# Fitting a nanobody to a DUF2442 protein

The surface this nanobody covers combines aromatic and aliphatic side chains from helices and loops with a strand that offers backbone hydrogen bonds and acidic groups. It belongs to a DUF2442 domain-containing protein from Pseudomonadota.

Target sequence: MYPSVKHVVPAEDYTLSIDFDNGERGTLDMKPFLDFGVFQRLKDRAAFNRVRVVFDTVEWDTGIDLDPEFVYRKCRLLNTQQSDAPTHISESAKPA

Starting nanobody: EVQLVESGGGLVQAGGSLRLSCVASGITVEDAAIAWYRQPPGNERDWVATIGEGMRYYADSVKGRFTVSRDNAKNTLYLQMNSLEPEDTATYYCWDEQRNIWGQGTLVTVSS

Modelled complex:
């Protein structure tokens, strides 16, 4: 029971910025996983950048995809820390 | 000793589904890149799919129909085969890429 990937953006440092369909967002560092056999093809920068959402996960044009559970479990989620407590917030202040 | 043992093969009608298992000993599947291959009768072994630590890669002929997965607690890999066609008839093997170790194979026969 893991959220589905809704949006993915690759970065030059071999991370993926991922939006999930439950509203969560995070980053997935792919570097530790690219040293295995056929998956080393993704070290080619152009190949890594050709990634898209397919069904509930991500897939590269090479045909490599990720297990959705792996994506959610290994993704470092943003905004998981306690929000800034509003003590004095001016008009139009953004939430923490 | 590293050993891979496939099971789950059998006779299935076209359009049906079957799940194969590859049980590993002597290695931890979580840390390995393991591939599924198949050998149709009278032909060479063909690559089917590979799974690493969460990355998956499929041959075009099975993409969308087959899914690889693993259960780390059972040290087992799975190949879920859906929408089977007679052309999927083969002996299916799992293969440890790093150690060049093959399983014994399990026969899948798809009848029309």
């Amino acid at each position: 029971m893991y959220p589905s990937v809704k949006h993915v953006v690759p970065a030059e440092d071999y991370t993926l910025s991922i939006d999930f369909d439950n509203g969560e967002r995070g980053t997935l560092d792919m570097k530790p996983f690219l040293d295995f056999g056929v998956f080393q093809r993704l070290k080619d920068r152009a190949a890594f950048n050709r990634v898209r959402v397919v069904f509930d996960t991500v897939e590269w044009d090479t045909g490599i995809d990720l297990d959705p559970e792996f994506v959610y479990r290994k993704c470092r989620l943003l905004n998981t820390q306690q929000s800034d407590a509003p003590t004095h917030i001016s008009e139009s202040a953004k939430p923490a | 000793e590293v050993q891979l043992v496939e099971s789950g093969g059998g006779l299935v009608q076209a359009g049906g589904s079957l799940r194969l298992s590859c049980v590993a000993s002597g290695i931890t599947v979580e840390d390995a890149a393991i591939a599924w291959y198949r050998q149709p009768p009278g032909n060479e072994r063909d690559w089917v799919a590979t799974i690493g630590e969460g990355m998956r890669y499929y041959a075009d002929s099975v993409k969308g129909r087959f899914t690889v997965s693993r259960d780390n607690a059972k040290n087992t890999l799975y190949l879920q085969m859906n929408s089977l066609e007679p052309e999927d008839t083969a002996t299916y093997y799992c293969w440890d890429e790093q150690r060049n170790i093959w399983g014994q194979g399990t026969l899948v026969t798809v009848s029309s």

Numbering is sequential along each chain, not an antibody scheme. All structures and binding effects here are computed, and only experiments could confirm them.

At the start, CDR2 makes most of the contact. The binder's Met55 lies among hydrophobic side chains, while its Gly54 and Arg56 pair backbone to backbone with the target's Asp67 and Asp65. Each step alters the binder and is compared with the working design, the best so far.

## Gly52→Phe + Met55→Leu + Tyr57→Gly

Are these three swaps worth making?

Prediction: Probably, yes. A large gain in binding is expected.

Gly52 only grazes the target's Phe39, whereas Phe52 meets Phe33, Phe36 and Phe39. Leu55 keeps methionine's contacts with the target's Met30, Phe33, Phe39 and Leu66, and adds Phe70. Gly57 gives up tyrosine's packing and its hydrogen bond to the target's Arg41, while the binder's Trp47 gains contact with the target's Val38. Better hydrophobic burial is a plausible cause, though this step cannot divide the credit. All three swaps enter the working design.

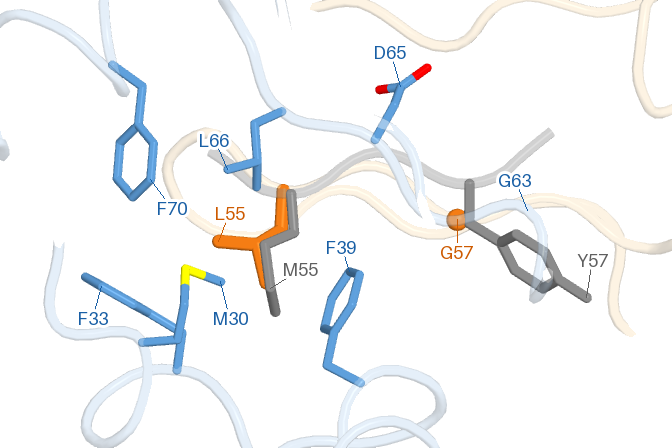
Met55→Leu and Tyr57→Gly near the target's Phe33, Phe39 and Gly63, with old side chains gray, new ones orange and target residues blue. Each close-up shows one of several predicted models, with close polar atoms joined by dashes; a bond that most other predictions lack is treated as absent in the text.

## Phe52→Tyr + Gly54→Asp + Leu55→Lys

Does this variant lose affinity for the target?

Prediction: Yes, a large loss is expected.

No reliable bound arrangement emerges, so the new contacts are unknown. Lysine would put a charge where leucine lies among hydrophobic groups, a likely liability, but the other swaps may contribute. The working design stands.

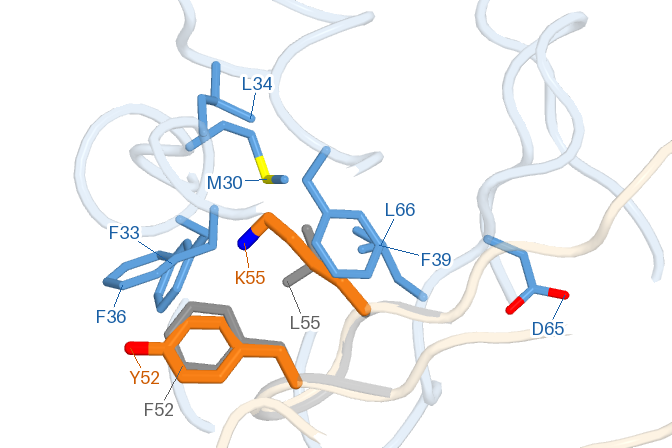
Leu55→Lys and Phe52→Tyr, overlaid on the working design's pose near the target's Phe33, Phe36 and Phe39.

## Leu55→Met

If the working design takes methionine back, which way does binding move?

Prediction: Sharply downward, most likely.

Met55 retains the target's Phe33, Phe39 and Leu66 but loses Met30 and Phe70, and the binder's Arg56 no longer rests against the target's Asp67. A flexible, unbranched chain seems to fill this pocket less well, suggesting that leucine contributes to the first step's gain. Leucine stays.

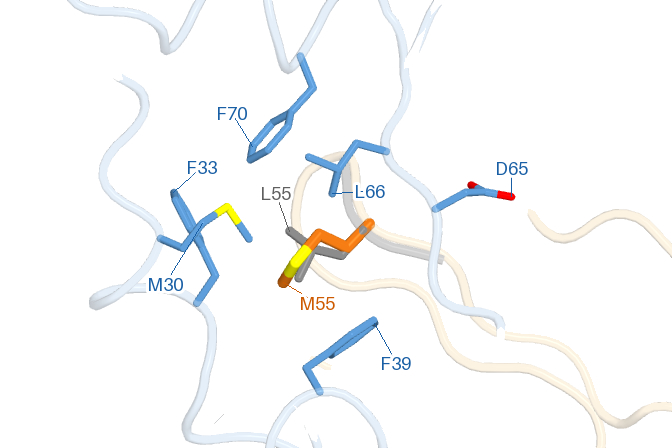
Leu55→Met among the target's Met30, Phe33, Phe39, Leu66 and Phe70.

## Phe52→Ser + Leu55→Ile + Tyr58→Phe

What follows for target engagement from these swaps?

Prediction: Probably much weaker engagement.

Ile55 keeps leucine's partners, and position 58 is only lightly engaged before and after. Ser52, however, holds just the target's Phe39, losing Phe33 and Phe36. The missing ring is the likeliest cause, although it is not tested alone. None of the swaps is kept.

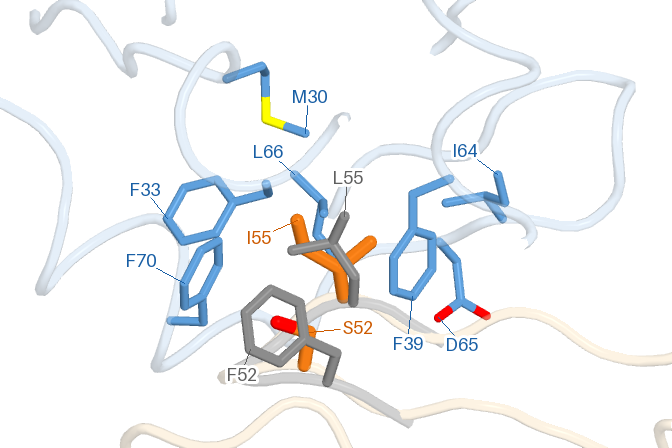
Leu55→Ile and Phe52→Ser beside the target's Phe33, Phe39 and Leu66.

## Ala33→Ile

Does this CDR1 swap favor or disfavor binding?

Prediction: It favors binding, by a clear margin.

In the working design, the binder's Ala33 has no consistent partner. Isoleucine reaches the target's Phe36, probably covering more of a ring that the binder's Phe52 also touches. Ile33 joins the working design.

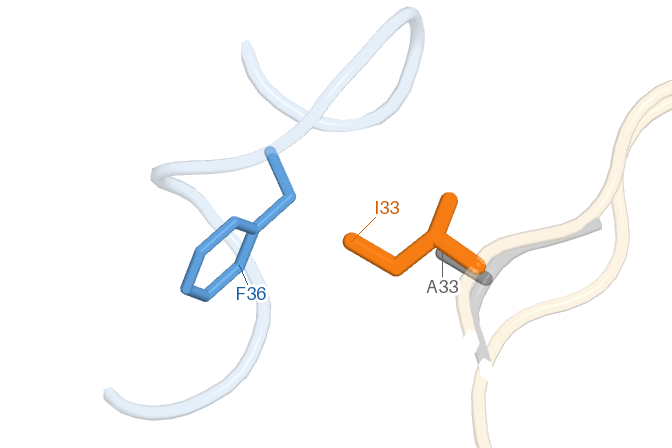
Ala33→Ile next to the target's Phe36.

## Gly54→Tyr + Leu55→Met + Gly57→Tyr

What does this combination do to affinity?

Prediction: It lowers it substantially.

Tyr54 adds contacts with the target's Leu28, Phe33, Leu66, Phe70 and Lys74, and Tyr57 restores the hydrogen bond to Arg41. Yet the binder's positions 53 and 55 lose the target's Phe70, its Trp47 loses Val38, and its Glu97 loses a hydrogen bond to Gly37. The new rings may displace existing contacts, and Met55 is already unfavorable alone. The set is dropped.

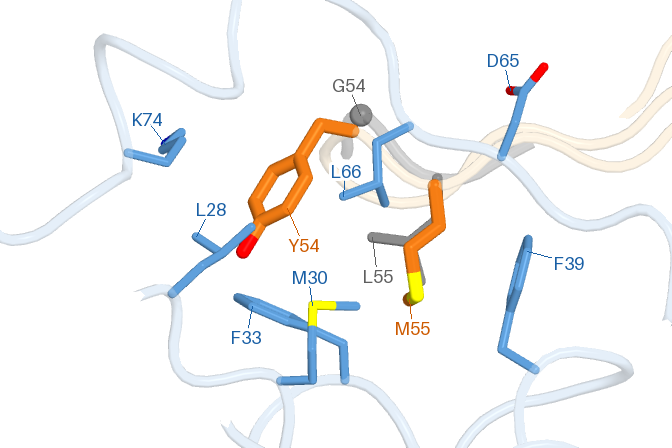
Leu55→Met and Gly54→Tyr near the target's Leu28, Phe33, Leu66 and Lys74.

## Leu55→Asn

Is asparagine worth having here?

Prediction: Probably not; binding is expected to fall steeply.

The variant cannot be placed on the target with confidence. Asparagine is close to leucine in size, but its amide needs hydrogen-bond partners that the target's phenylalanine-lined pocket presumably cannot supply. Leucine remains.

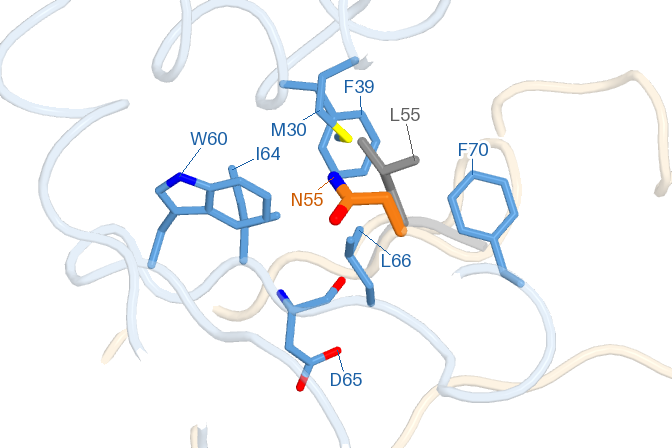
Leu55→Asn, overlaid on the working design's pose near the target's Met30, Phe39, Leu66 and Phe70.

## Thr50→Ile + Gly54→Leu + Arg56→Leu

Do these swaps cost affinity?

Prediction: Yes, a great deal of it.

Again the modelled complex is too uncertain to read. In the working design, Thr50 touches the target's Phe39, Gly54 bonds to Asp67, and Arg56 forms a salt bridge with Asp65. Leucine cannot make that bridge and may crowd position 54, but the effects are inseparable here. Nothing carries forward.

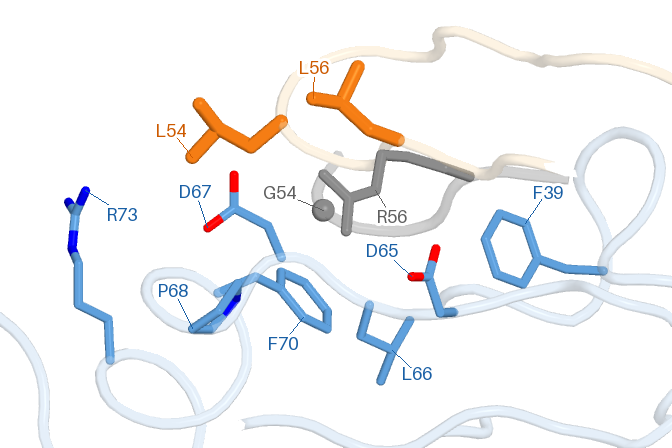
Arg56→Leu and Gly54→Leu beside the target's Asp65, Leu66, Asp67 and Phe70.

## Glu53→Asp

Suppose this acidic side chain is shortened: where does binding go?

Prediction: Probably nowhere; it stays about level.

Asp53 keeps glutamate's contacts with the target's Phe33 and Phe70 and adds a salt bridge to Arg73. Such bridges often yield little when exposed to water, which may apply here. The working design keeps Glu53.

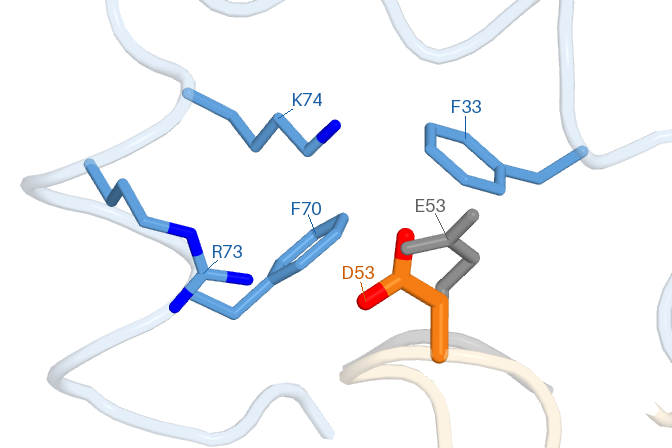
Glu53→Asp near the target's Phe33, Phe70, Arg73 and Lys74.

## Phe52→Ile + Glu53→Asp + Gly54→Phe

How does target engagement respond to this trio?

Prediction: It probably weakens greatly.

Ile52 keeps phenylalanine's partners, Asp53 trades the target's Phe70 for a salt bridge to Lys74, and Phe54 reaches Leu28, Met30, Phe33, Leu66 and Lys74. Meanwhile, the binder's Leu55 loses the target's Phe70 and its Thr50 loses Phe39. Bulk at 54 may unseat the loop, though Ile52 could also matter. The working design is unchanged.

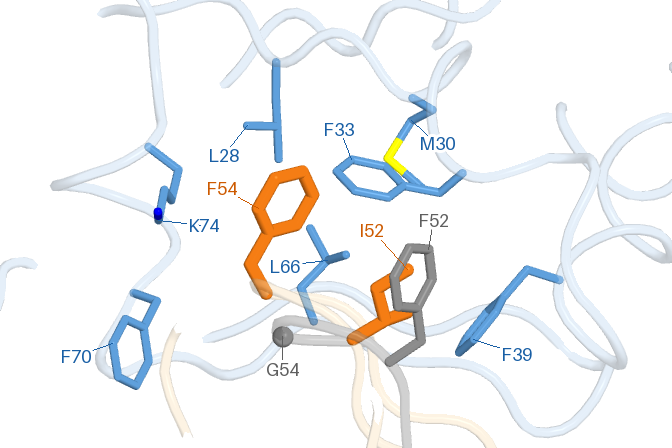
Gly54→Phe and Phe52→Ile among the target's Leu28, Phe33, Phe39 and Phe70.

## Leu55→Val

Does valine help or hinder binding?

Prediction: It does neither to any real extent.

Val55 touches the same target residues as leucine. The binder's Glu53 gains a salt bridge to the target's Lys74, while its Arg56 loses a hydrogen bond to the Leu66 backbone. A compact, branched hydrocarbon appears sufficient. With no gain predicted, Leu55 stays.

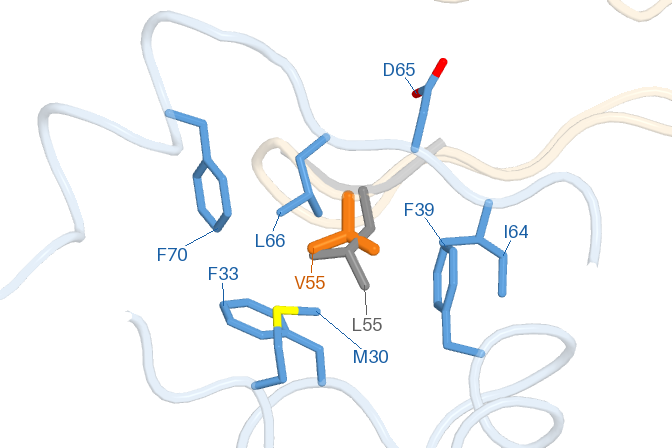
Leu55→Val among the target's Met30, Phe33, Phe39, Leu66 and Phe70.

## Thr50→Ile + Phe52→Tyr + Leu55→Val

What do these conservative-looking swaps do to affinity?

Prediction: They lower it noticeably.

Each new side chain keeps its predecessor's partners. The changes seen with Val55 alone recur, and the binder's Glu97 also loses its hydrogen bond to the target's Gly37 backbone. Since valine alone is neutral, suspicion falls on Ile50 or Tyr52, but the contacts do not say which. The swaps are set aside.

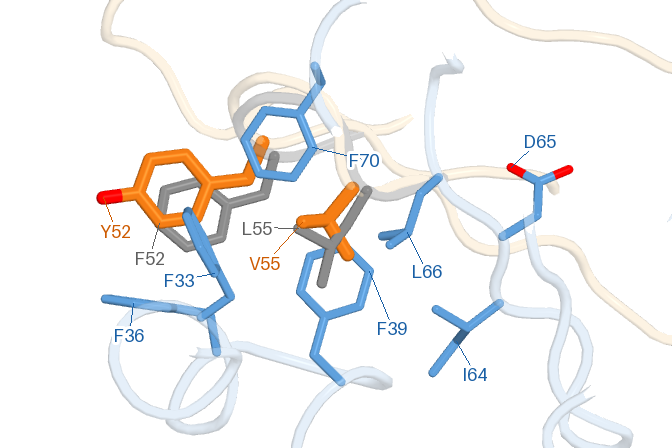
Leu55→Val and Phe52→Tyr near the target's Phe33, Phe36, Phe39 and Phe70.

## Gly54→Ile

Is isoleucine a worthwhile replacement?

Prediction: Probably not; a large drop in binding is expected.

Ile54 keeps the backbone bond to the target's Asp67 and adds contacts with Leu28, Leu66, Phe70 and Lys74. However, the binder's Glu53 and Leu55 both lose Phe70, and its Arg56 loses the bond to Leu66. This single swap suggests that a side chain here competes with its neighbors for room. Glycine stays.

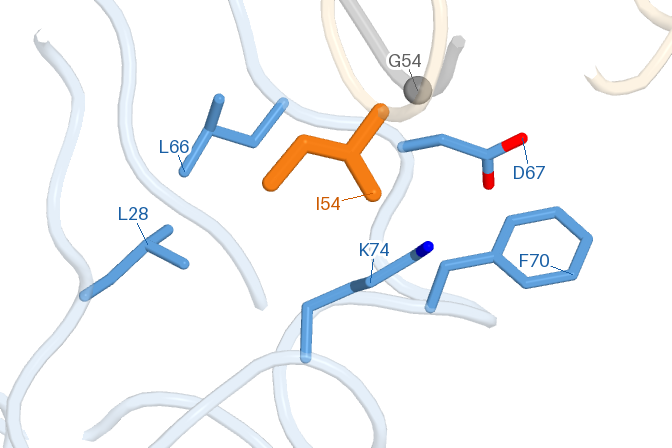
Gly54→Ile near the target's Leu28, Leu66, Asp67, Phe70 and Lys74.

## Ile51→Pro

Does the proline variant lose affinity?

Prediction: Yes, and heavily.

Ile51 only brushes the target's Phe39, and Pro51 has no lasting contact, a difference too small to explain the result. Proline lacks a backbone NH and restricts the chain, so it may distort the approach to the CDR2 loop. Ile51 is retained.

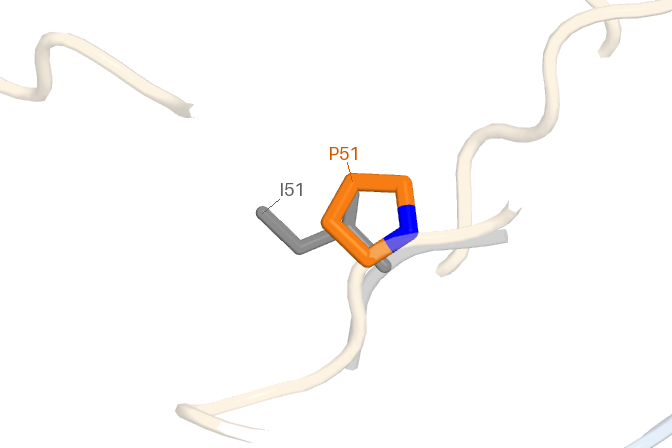
Ile51→Pro, with no target residue close enough to be drawn.

## Gly54→Val

If the working design acquires valine here, which way does binding move?

Prediction: Downward, most likely, though less steeply than with isoleucine.

Val54 keeps the bond to the target's Asp67 and touches Leu66, Phe70, Val71 and Lys74. The binder's Glu53 and Leu55 again lose Phe70. A smaller side chain causing a smaller predicted loss fits the idea of crowding. Gly54 remains.

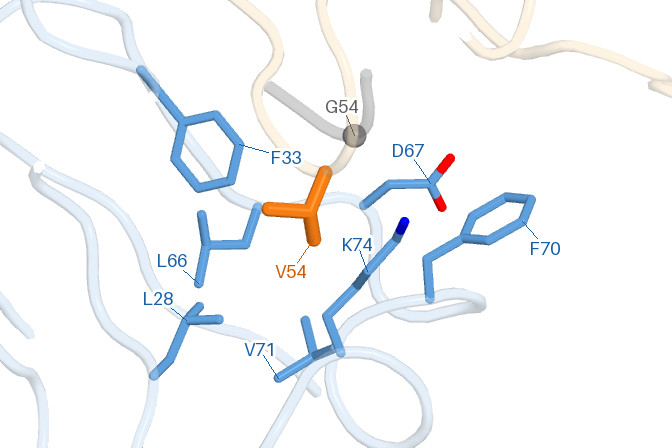
Gly54→Val beside the target's Leu66, Asp67, Phe70, Val71 and Lys74.

## Phe52→Ser + Gly54→Glu + Tyr58→Trp

What consequence do these swaps have for engagement?

Prediction: Probably far weaker engagement.

No dependable complex is obtained. Serine removes the ring at 52, and glutamate brings bulk and negative charge near the target's Asp67. Whether Trp58 could keep tyrosine's backbone bond to the target's Gly63 is unknown. Any of these may contribute, and none is adopted.

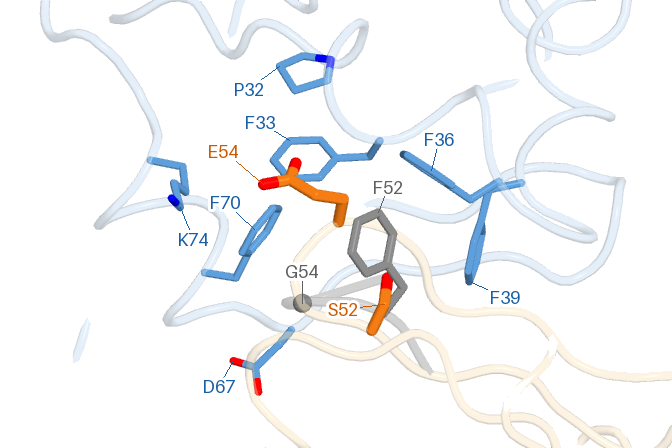
Gly54→Glu and Phe52→Ser, overlaid on the working design's pose near the target's Phe33, Phe36, Phe39 and Asp67.

## Leu55→Phe

Does an aromatic ring here favor or disfavor binding?

Prediction: It strongly disfavors binding.

Phe55 meets all of leucine's partners. The binder's Glu53 loses the target's Phe70, and its Trp47 gains Arg41. These modest shifts do not explain so large an effect, but a broad, rigid ring may fit poorly where leucine and valine sit comfortably. Leucine is kept.

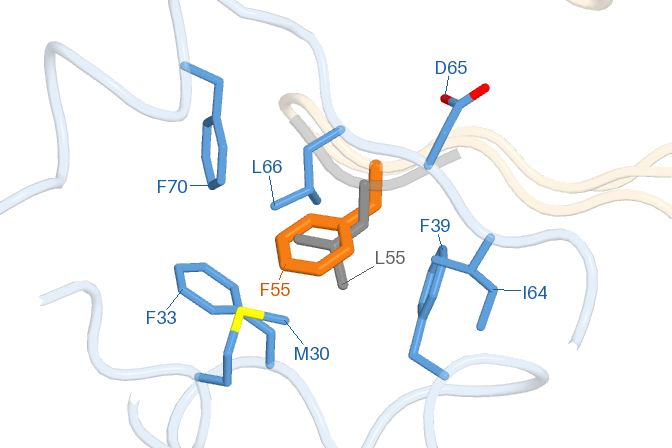
Leu55→Phe among the target's Met30, Phe33, Phe39, Leu66 and Phe70.

## Arg56→Glu

What does reversing this charge do to affinity?

Prediction: It lowers it sharply.

Glu56 preserves the backbone pairing with the target's Asp65 but loses the salt bridge, the hydrogen bond to Leu66 and the contact with Asp67. Its carboxylate now lies close to that of Asp65, so repulsion probably replaces attraction. Arg56 stays.

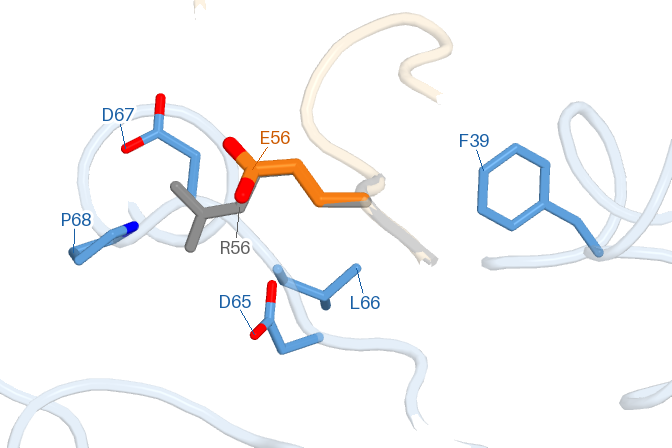
Arg56→Glu beside the target's Asp65, Leu66 and Asp67.

## The resulting design

The best design carries Ala33→Ile + Gly52→Phe + Met55→Leu + Tyr57→Gly. It is predicted to bind far better than the starting nanobody, with a confidently modelled interface.

Final sequence: EVQLVESGGGLVQAGGSLRLSCVASGITVEDAIIAWYRQPPGNERDWVATIFEGLRGYADSVKGRFTVSRDNAKNTLYLQMNSLEPEDTATYYCWDEQRNIWGQGTLVTVSS

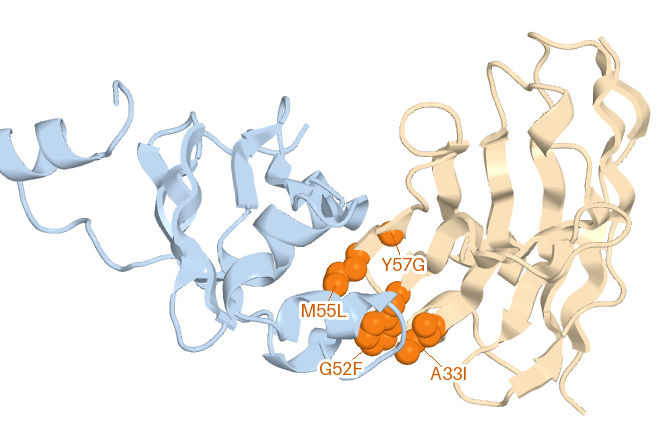
The whole final complex, with the target pale blue, the binder pale orange and side chains that differ from the start as orange spheres.

## What this target wants from a binder

The predictions favor a closely fitted hydrophobic center. Binder position 55 needs a compact, branched hydrocarbon, leucine or valine, against the target's Met30, Phe33, Phe39, Leu66 and Phe70. The binder's Phe52 covers the target's Phe33, Phe36 and Phe39, although its replacements are tested only in combinations. Isoleucine at binder position 33 extends the coverage of Phe36.

Alongside that center, the predictions favor glycine at 54 for close backbone pairing with the target's Asp67, and arginine at 56 to complement Asp65. Position 53 accepts either acidic residue. Gly57 belongs to the best design, but its own contribution is unresolved.

The swaps to avoid, by these predictions, are methionine, phenylalanine or a polar group at 55, added bulk at 54, negative charge at 56 and proline at 51. Extra contacts appear to help only when they leave the fit of the CDR2 loop undisturbed.